# Fitting a minibinder to a DUF3168 protein

The target, a DUF3168 domain-containing protein from Bacteroidota (possibly one domain of it): MVIQHSTFNIQHSQIMIGKTITTILNSDASITADVADRIYPISSLAEGTPSIYYIIKFLQGNVKNGLGNAEWEITIMTMCNDYDSAWDLSFRIKEAFEMKLSQMVGTVKIVNVKDVTIEDEFEFNANETFGTLIKIRLKTNTLTA

The 69-residue starting binder: MKKELKARLKELLKTSDDPEEILAFLEEIVEDNPEKAELYEAFKKNPGAKNPIHLGIIIAFIVFSFDDD

Predicted starting complex, target first:
């Protein structure tokens, strides 16, 4: 019986990073004033505006049982009722992550926050719905499970 | 290439309210990039997810997750 350790360890670490992301965002009053608790992984298919959606891509790292160093690409989409609100929210998200540099978020140390770029904006035909897309390169070290 | 795909996506989302039209675009992307199929398969198994905004969010994440390498 052979266990695929690297795939299992990456999936476990992704769950922990999802909690890290939502903790960072939920701890920022300027973000929660707009979105409240509407911060969703893409798999949720939840609704609401203003809101934030995210996906996590493992880039590299040496993780075992959810511990260790890793690098992630976090893609975040804001969804707001107007253009300025979407852009303003995206800047608050950028700042919220940058303020966590070298700090612990739960058991996860934020080792580096780099390449934070606001990639584009979207207008949806469903009227009064605007989004921005943000990419963040995040380096983490999970010190305890 | 990736810029053209992004431009097509932005125009589609701006002009369409038809979830089947948006889904057809997603199927085109996934056909050429099977490693991106996970989100598409999860969406297909959710028959109540016919909201064009949700479809647009899924497609935007897929398109903007492509590497230019």
């Amino acid at each position: 019986m052979v266990i695929q350790h690297s795939t299992f360890n990456i999936q476990h670490s992704q769950i922990m990073i999802g909690k890290t992301i939502t903790t960072i965002l939920n701890s920022d009053a300027s973000i929660t004033a707009d979105v409240a608790d509407r911060i969703y992984p893409i798999s949720s298919l939840a609704e609401g505006t203003p809101s934030i959606y995210y996906i996590i891509k493992f880039l590299q790292g040496n993780v075992k049982n959810g511990l260790g160093n890793a690098e992630w690409e976090i893609t975040i989409m804001t969804m707001c009722n107007d253009y300025d609100s979407a852009w303003d929210l995206s800047f608050r998200i950028k700042e919220a992550f940058e303020m966590k540099l070298s700090q612990m978020v739960g058991t996860v140390k934020i080792v580096n926050v780099k390449d934070v770029t606001i990639e584009d904006e979207f207008e949806f035909n469903a009227n009064e719905t605007f989004g921005t897309l943000i990419k963040i390169r995040l380096k983490t070290n999970t010190l305890t499970a | 290439m990736k810029k053209e795909l992004k431009a097509r996506l932005k125009e589609l989302l701006k002009t369409s309210d038809d979830p089947e039209e948006i889904l057809a675009f997603l199927e085109e992307i996934v056909e050429d990039n099977p490693e991106k199929a996970e989100l598409y398969e999860a969406f297909k198994k959710n028959p109540g997810a016919k909201n064009p905004i949700h479809l647009g969010i899924i497609i935007a994440f897929i398109v903007f997750s492509f590497d230019d390498d």

The site is a largely hydrophobic face of the target's strands, including Tyr53, Ile55, Met77, Phe122 and Phe124, bordered by loops and the acidic Glu119, Asp120 and Glu123. Binder helix 4 covers the face, while helix 1 follows target residues 120–125. Structures and binding outcomes alike come from computation, and none has been measured. Every mutation is in the binder, and each variant is built on and compared with the baseline, the best design so far.

## Helix 1 and the start of helix 4

Q: What does Leu13→Ile/Ile53→Phe do in helices 1 and 4?

A: Predicted binding is about unchanged, so the baseline stays. Ile13 keeps leucine's contacts with target Phe122, Phe124 and Asn125. Where Ile53 only grazes the surface, the larger Phe53 lies against target residues including Tyr53 and Met79. Losses elsewhere, such as binder Lys14's salt bridge to target Glu123, may offset this.

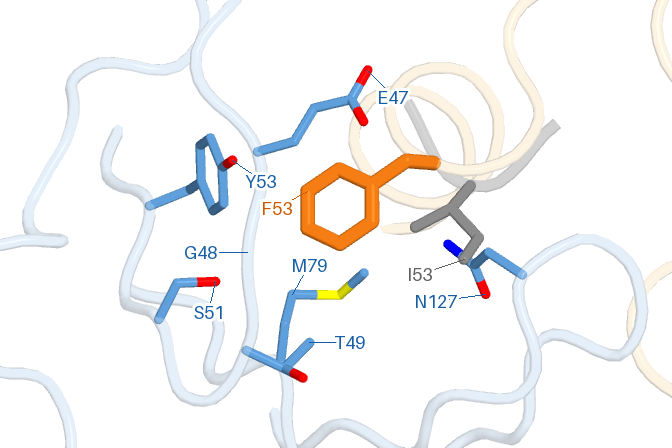
Ile53→Phe, with the old side chain gray, the new one orange, and target residues including Tyr53 and Met79 blue. Here and below, any dashes link polar atoms that lie close in one sampled model; the discussion ignores those that don't recur across predictions.

Q: How does Leu13→Arg/Ala49→Arg, in helix 1 and a loop, fare?

A: It ranks worse, and the binder cannot be placed reliably. Ala49 has no lasting contact to lose, but Leu13 rests on target Phe122 and Phe124, where a charge is probably unwelcome.

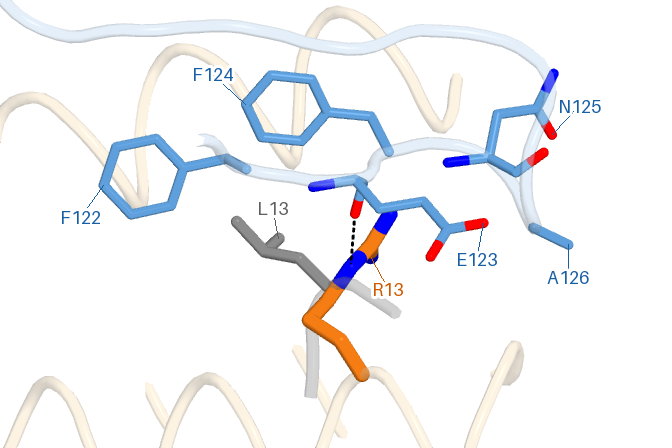
Leu13→Arg beside target Phe122, Phe124 and Asn125.

Q: What about Asn33→Phe/Ile53→Phe, in a loop and helix 4?

A: Predicted affinity increases, making this the baseline. Phe53 meets target Tyr53, Met79 and Asn127, and binder Asp17 and Pro52 now reach target Ala126. Position 33 has no stable contact before or after, so the interface does not explain its role.

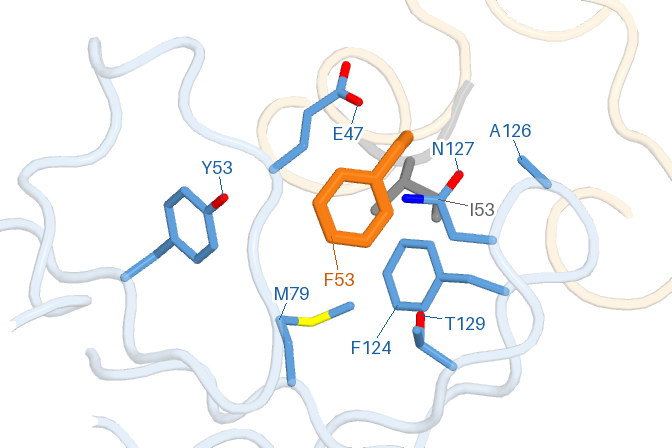
Ile53→Phe among target Tyr53, Met79 and Asn127.

## The hydrophobic face and its flanking loops

Q: What follows from Ala60→Thr/Phe66→Tyr, in helix 4 and the tail?

A: The modelled interaction gets weaker. Thr60 adds target Met77 to alanine's contact with target Phe122, and Tyr66 newly reaches target Lys57. However, binder Lys6 loses its salt bridge to target Asp120, and binder Leu9 leaves target Phe122. The added packing may come at helix 1's expense.

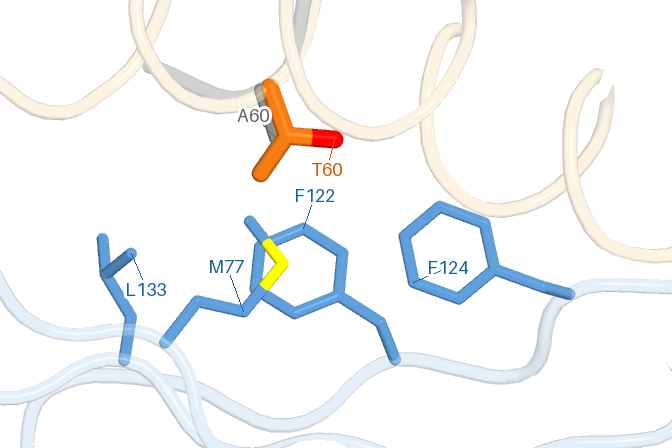
Ala60→Thr near target Met77 and Phe122.

Q: What happens with Leu13→Ala/His54→Gly/Ala60→Ile/Phe64→Tyr, across helices 1 and 4?

A: Predicted binding is far weaker, with no dependable model of the complex. The mutations trim Leu13, which covers target Phe124, and remove the His54 ring, which hydrogen-bonds to the backbone of target Leu45 and Ala46. Either loss could matter, as could crowding at position 60.

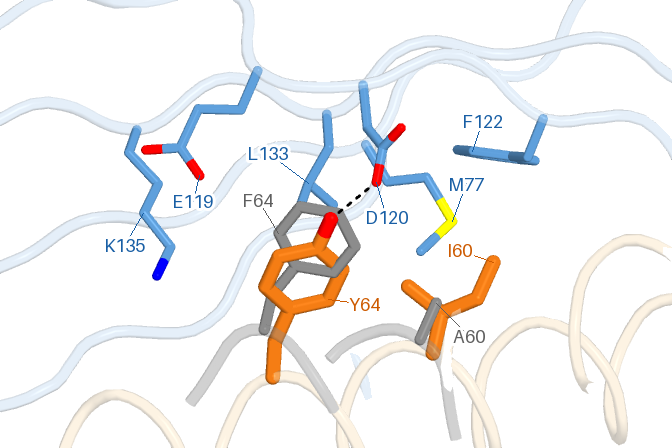
Phe64→Tyr and Ala60→Ile with target Met77, Asp120 and Phe122.

Q: How does Lys6→Arg/Phe61→Ile, in the same helices, compare?

A: It underperforms in silico. Ile61 keeps target Ile42, Ile55 and Thr75 but loses target Tyr53, Tyr54 and Met77, suggesting that it underfills the ring's pocket. Arg6, though still positive, loses lysine's salt bridge to target Asp120.

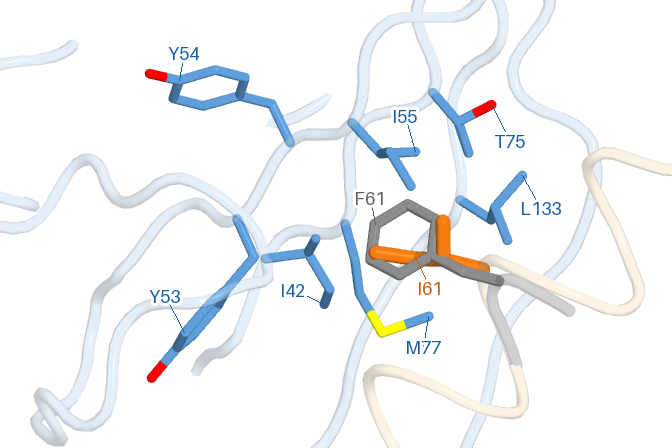
Phe61→Ile among target Ile42, Tyr53, Ile55 and Met77.

Q: What does the reversal Phe53→Ile do alone in helix 4?

A: The ranking hardly moves, and Phe53 stays. Isoleucine trades target Tyr53, Met79 and Asn127 for target Phe124 and Ala126. Either hydrophobic side chain seems acceptable, so the ring alone cannot be credited with the earlier gain.

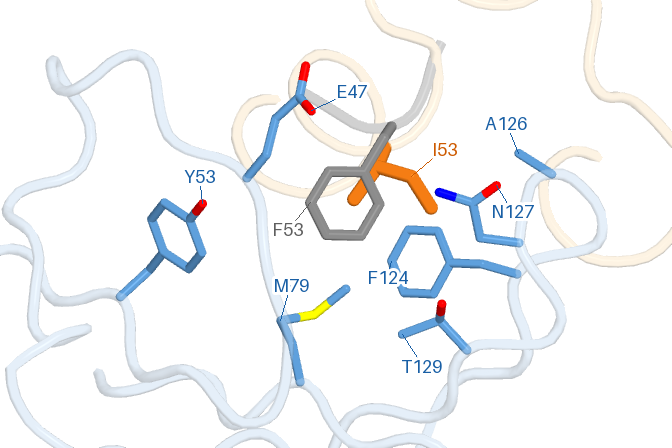
Phe53→Ile with target Tyr53, Met79, Phe124 and Ala126.

Q: And Phe43→Tyr, in helix 3?

A: Predicted affinity holds roughly level, leaving the baseline in place. Phe43 touches target Ser43 and Leu45, whereas tyrosine makes no persistent contact. That packing appears dispensable.

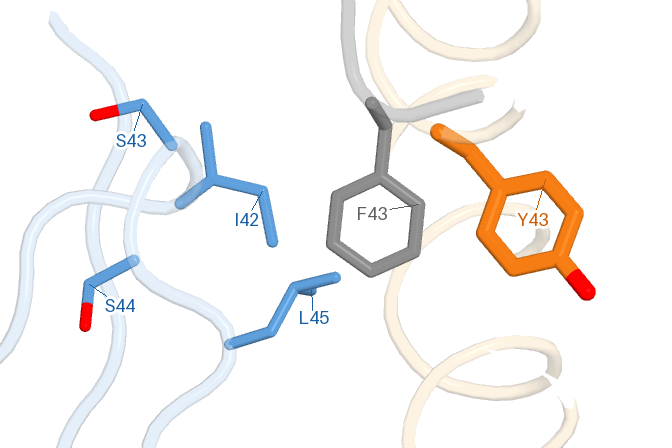
Phe43→Tyr beside target Ser43 and Leu45.

## The acidic edge

Q: What comes of Lys2→Glu/Lys14→Met in helix 1?

A: The variant ranks far worse and has no trustworthy placement. In the baseline, Lys2 is close to the like charge of target Lys135, while Lys14 lies against target Glu123 and shares a backbone hydrogen bond with it. Making the helix more negative probably suits this acidic strand poorly.

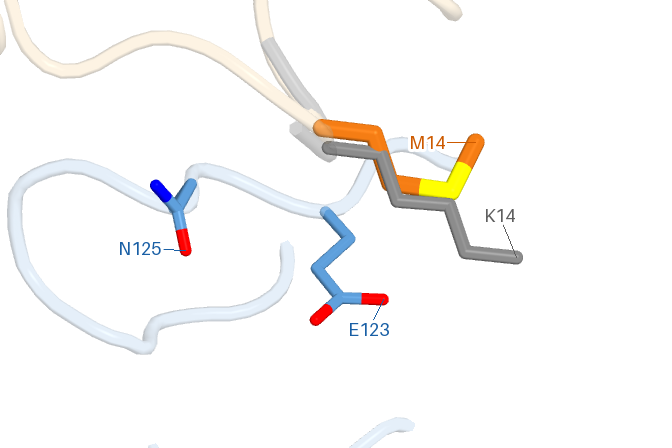
Lys14→Met near target Glu123 and Asn125.

Q: What does Phe64→Tyr do by itself in helix 4?

A: Predicted binding is stronger, and Tyr64 joins the baseline. The ring still rests on target Asp120, Phe122 and Leu133, and the backbone still bonds to target Lys135. A new hydrogen bond to target Asp120, which the hydroxyl can supply, likely explains the gain, even though binder Lys6 loses its salt bridge there.

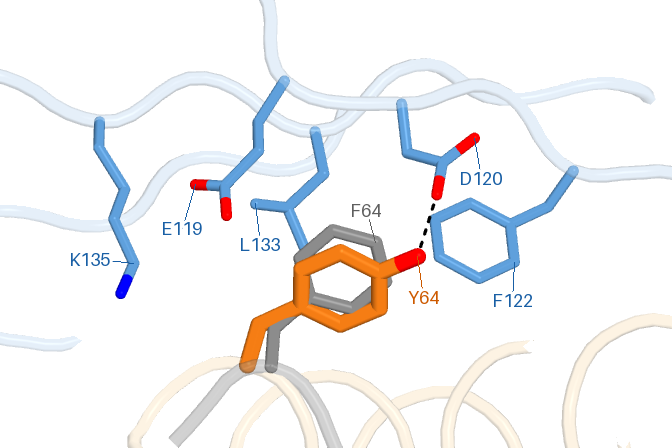
Phe64→Tyr with target Asp120, Phe122, Leu133 and Lys135.

## The aromatic contacts and the rim

Q: How does Leu13→Met/Glu38→Asp/Phe43→Ile/Pro47→His fare, spanning helices 1 and 3 and a loop?

A: Predicted affinity decreases sharply. Met13 still touches target Phe124 but loses the backbone hydrogen bond to target Asn125, and binder Asp17 and Pro52 leave target Ala126. His47 gains contacts with target Ile42 and Leu45, while Asp38 and Ile43 make little or none. Loosening around target Asn125 may outweigh the additions.

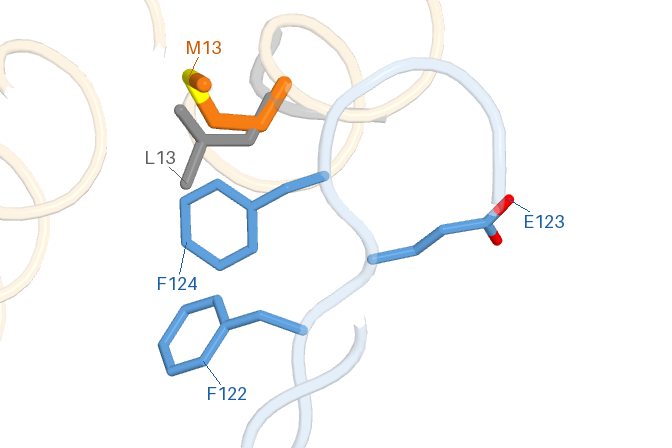
Leu13→Met beside target Phe122 and Phe124.

Q: What about Lys2→Arg/Ser16→Phe/Glu38→Asp/Phe61→Val, scattered from helix 1 to helix 4?

A: It underperforms badly in silico. Of the Phe61 pocket, valine reaches only target Ile42 and Ile55, probably leaving a gap. Phe16 engages target Asn125, but binder Asp17 and Pro52 lose target Ala126. Neither Arg2 nor Asp38 holds a contact.

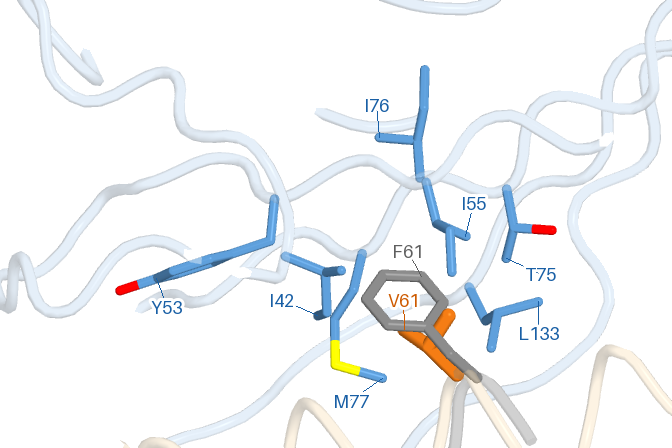
Phe61→Val among target Ile42, Tyr53, Ile55 and Met77.

Q: What results from Asp17→Trp/Leu39→Ile/Pro52→Tyr/Gly56→Phe, in a loop and helices 3 and 4?

A: The modelled interaction weakens. Trp17 adds target Asn125, Phe56 settles on target Phe124, and residue 39 shifts from target Ile42 to Ile55. Yet Tyr52 loses target Ala126, and binder Lys14 and Thr15 lose backbone hydrogen bonds to the target. The bulky rings may disturb helix 1's fit.

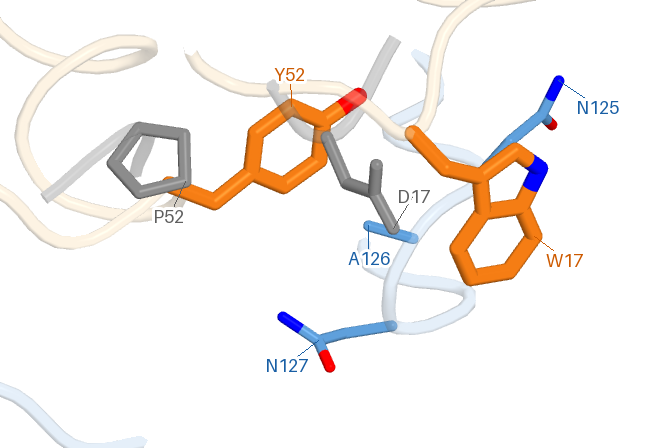
Asp17→Trp and Pro52→Tyr around target Asn125, Ala126 and Asn127.

Q: Where does Leu13→His/Pro47→Ser, in helix 1 and a loop, rank?

A: It ranks far worse, and its position on the target is uncertain. Pro47 has no regular partner there, so the likelier cause is a polar histidine replacing leucine against target Phe124, though losing proline could also loosen the loop.

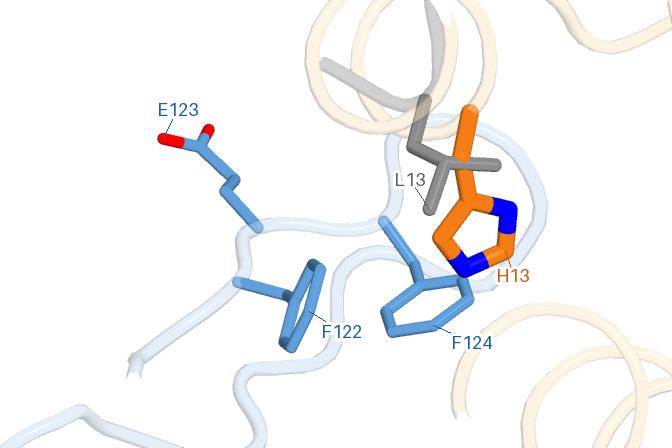
Leu13→His, laid onto the earlier design's pose, with target Phe122, Glu123 and Phe124.

Q: What does Leu13→Phe/Glu38→Lys/Leu39→Ile/Phe61→His do across helices 1, 3 and 4?

A: Predicted binding is much weaker, and no convincing complex emerges. Histidine would bring polarity into the pocket lined by target Ile42, Ile55 and Met77, and Phe13 might crowd target Phe124. The mutations' separate effects are unknown.

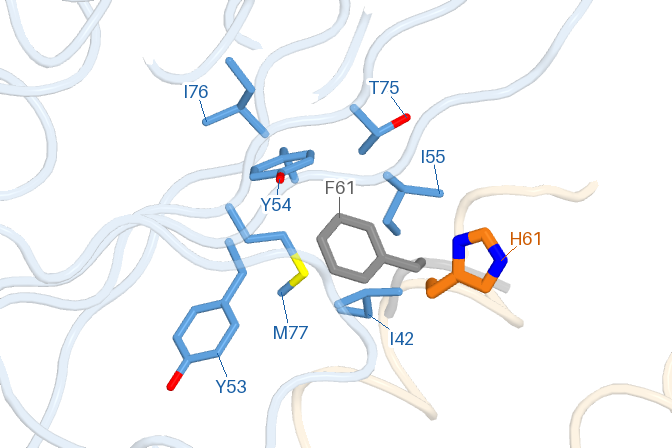
Phe61→His with target Ile42, Tyr53, Ile55 and Met77.

## Along the target strand from Glu119 to Phe124

Q: What follows from Lys10→Met/Asn46→Asp, in helix 1 and a loop?

A: Predicted affinity falls steeply, leaving no reliable arrangement to inspect. Methionine cannot reproduce Lys10's salt bridge to target Asp120. Asn46 only brushes target Ser43, but aspartate adds negative charge facing an already acidic site, which may compound the loss.

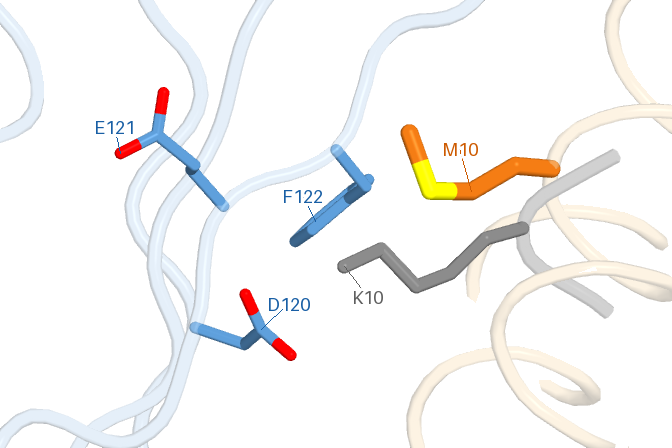
Lys10→Met beside target Asp120, Glu121 and Phe122.

Q: How does Ser16→Tyr/Phe43→Gly/His54→Asn/Tyr64→Glu compare, in a loop and helices 3 and 4?

A: The modelled interaction gets far weaker. Glu64 forms a salt bridge with target Lys135, but gives up target Phe122 and sits near target Glu119 and Asp120, which probably repel it. Asn54 loses histidine's hydrogen bond to the backbone of target Leu45. Tyr16 and Gly43 make no lasting contact.

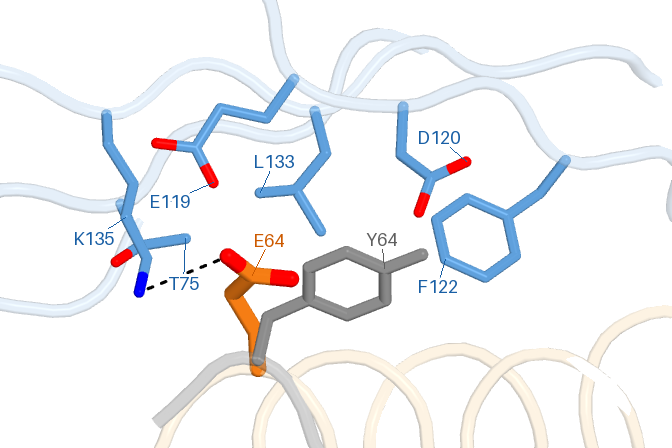
Tyr64→Glu among target Glu119, Asp120, Phe122 and Lys135.

Q: What happens with Leu13→Ile/Gly56→Asn/Ala60→Thr/Asp67→Pro, in helices 1 and 4 and the tail?

A: It outperforms the baseline in silico and replaces it. Ile13 adds target Phe122 while keeping target Phe124 and Asn125. Asn56 rests on target Phe124, which glycine only skims, and Thr60 adds target Met77. Position 67 remains without a stable contact. Fuller packing may explain the gain, but no mutation is isolated: Ile13 also appears in a neutral variant, and Thr60 in one that ranks worse.

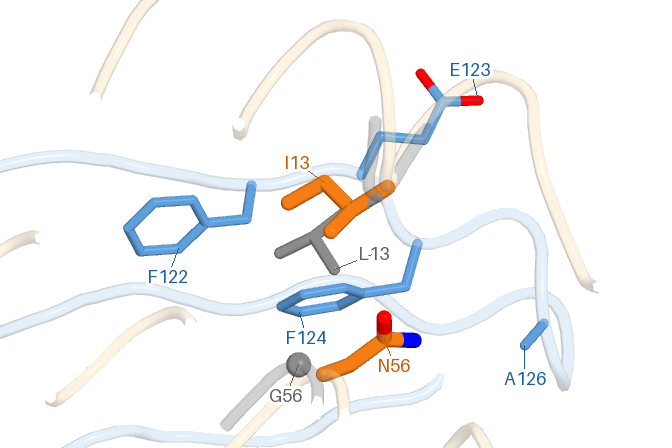
Leu13→Ile and Gly56→Asn with target Phe122 and Phe124.

## The whole interface

The best design carries Leu13→Ile/Asn33→Phe/Ile53→Phe/Gly56→Asn/Ala60→Thr/Phe64→Tyr/Asp67→Pro. It ranks far better than the start, and its interface is predicted with confidence.

Its sequence: MKKELKARLKELIKTSDDPEEILAFLEEIVEDFPEKAELYEAFKKNPGAKNPFHLNIIITFIVYSFPDD

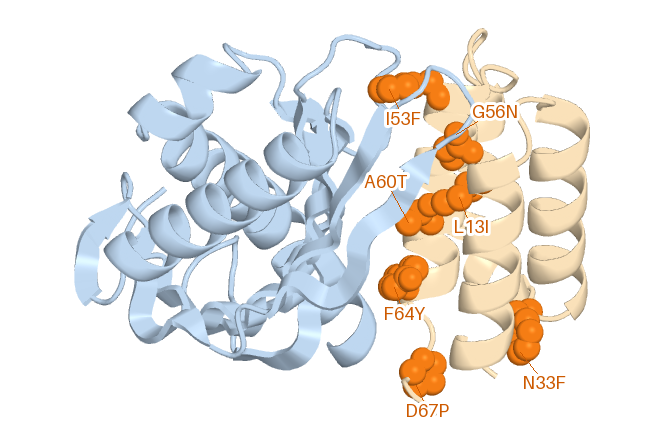
The final complex, with the target pale blue, the binder pale orange, and side chains that differ from the start as orange spheres.

The predictions favor a helix 4 anchored by Phe61, in the pocket around target Tyr53, Ile55 and Met77, and by Tyr64, which combines ring packing with a hydrogen bond to target Asp120. Tyr64 is the only gain traced to a single mutation. Binder Ile57 extends the hydrophobic contact, His54 bonds to the backbone of the target loop around Leu45, and position 53 accepts phenylalanine or isoleucine. On helix 1, they favor leucine or isoleucine at 13 against target Phe124, with lysines at 10 and 14 facing the acidic strand.

The warnings come from combined mutations and are less certain individually. The predictions disfavor smaller or polar residues at binder position 61, departures from leucine or isoleucine at 13, loss of His54, an acid at 64, a less positive helix 1, and several bulky rings added around target residues 124–126.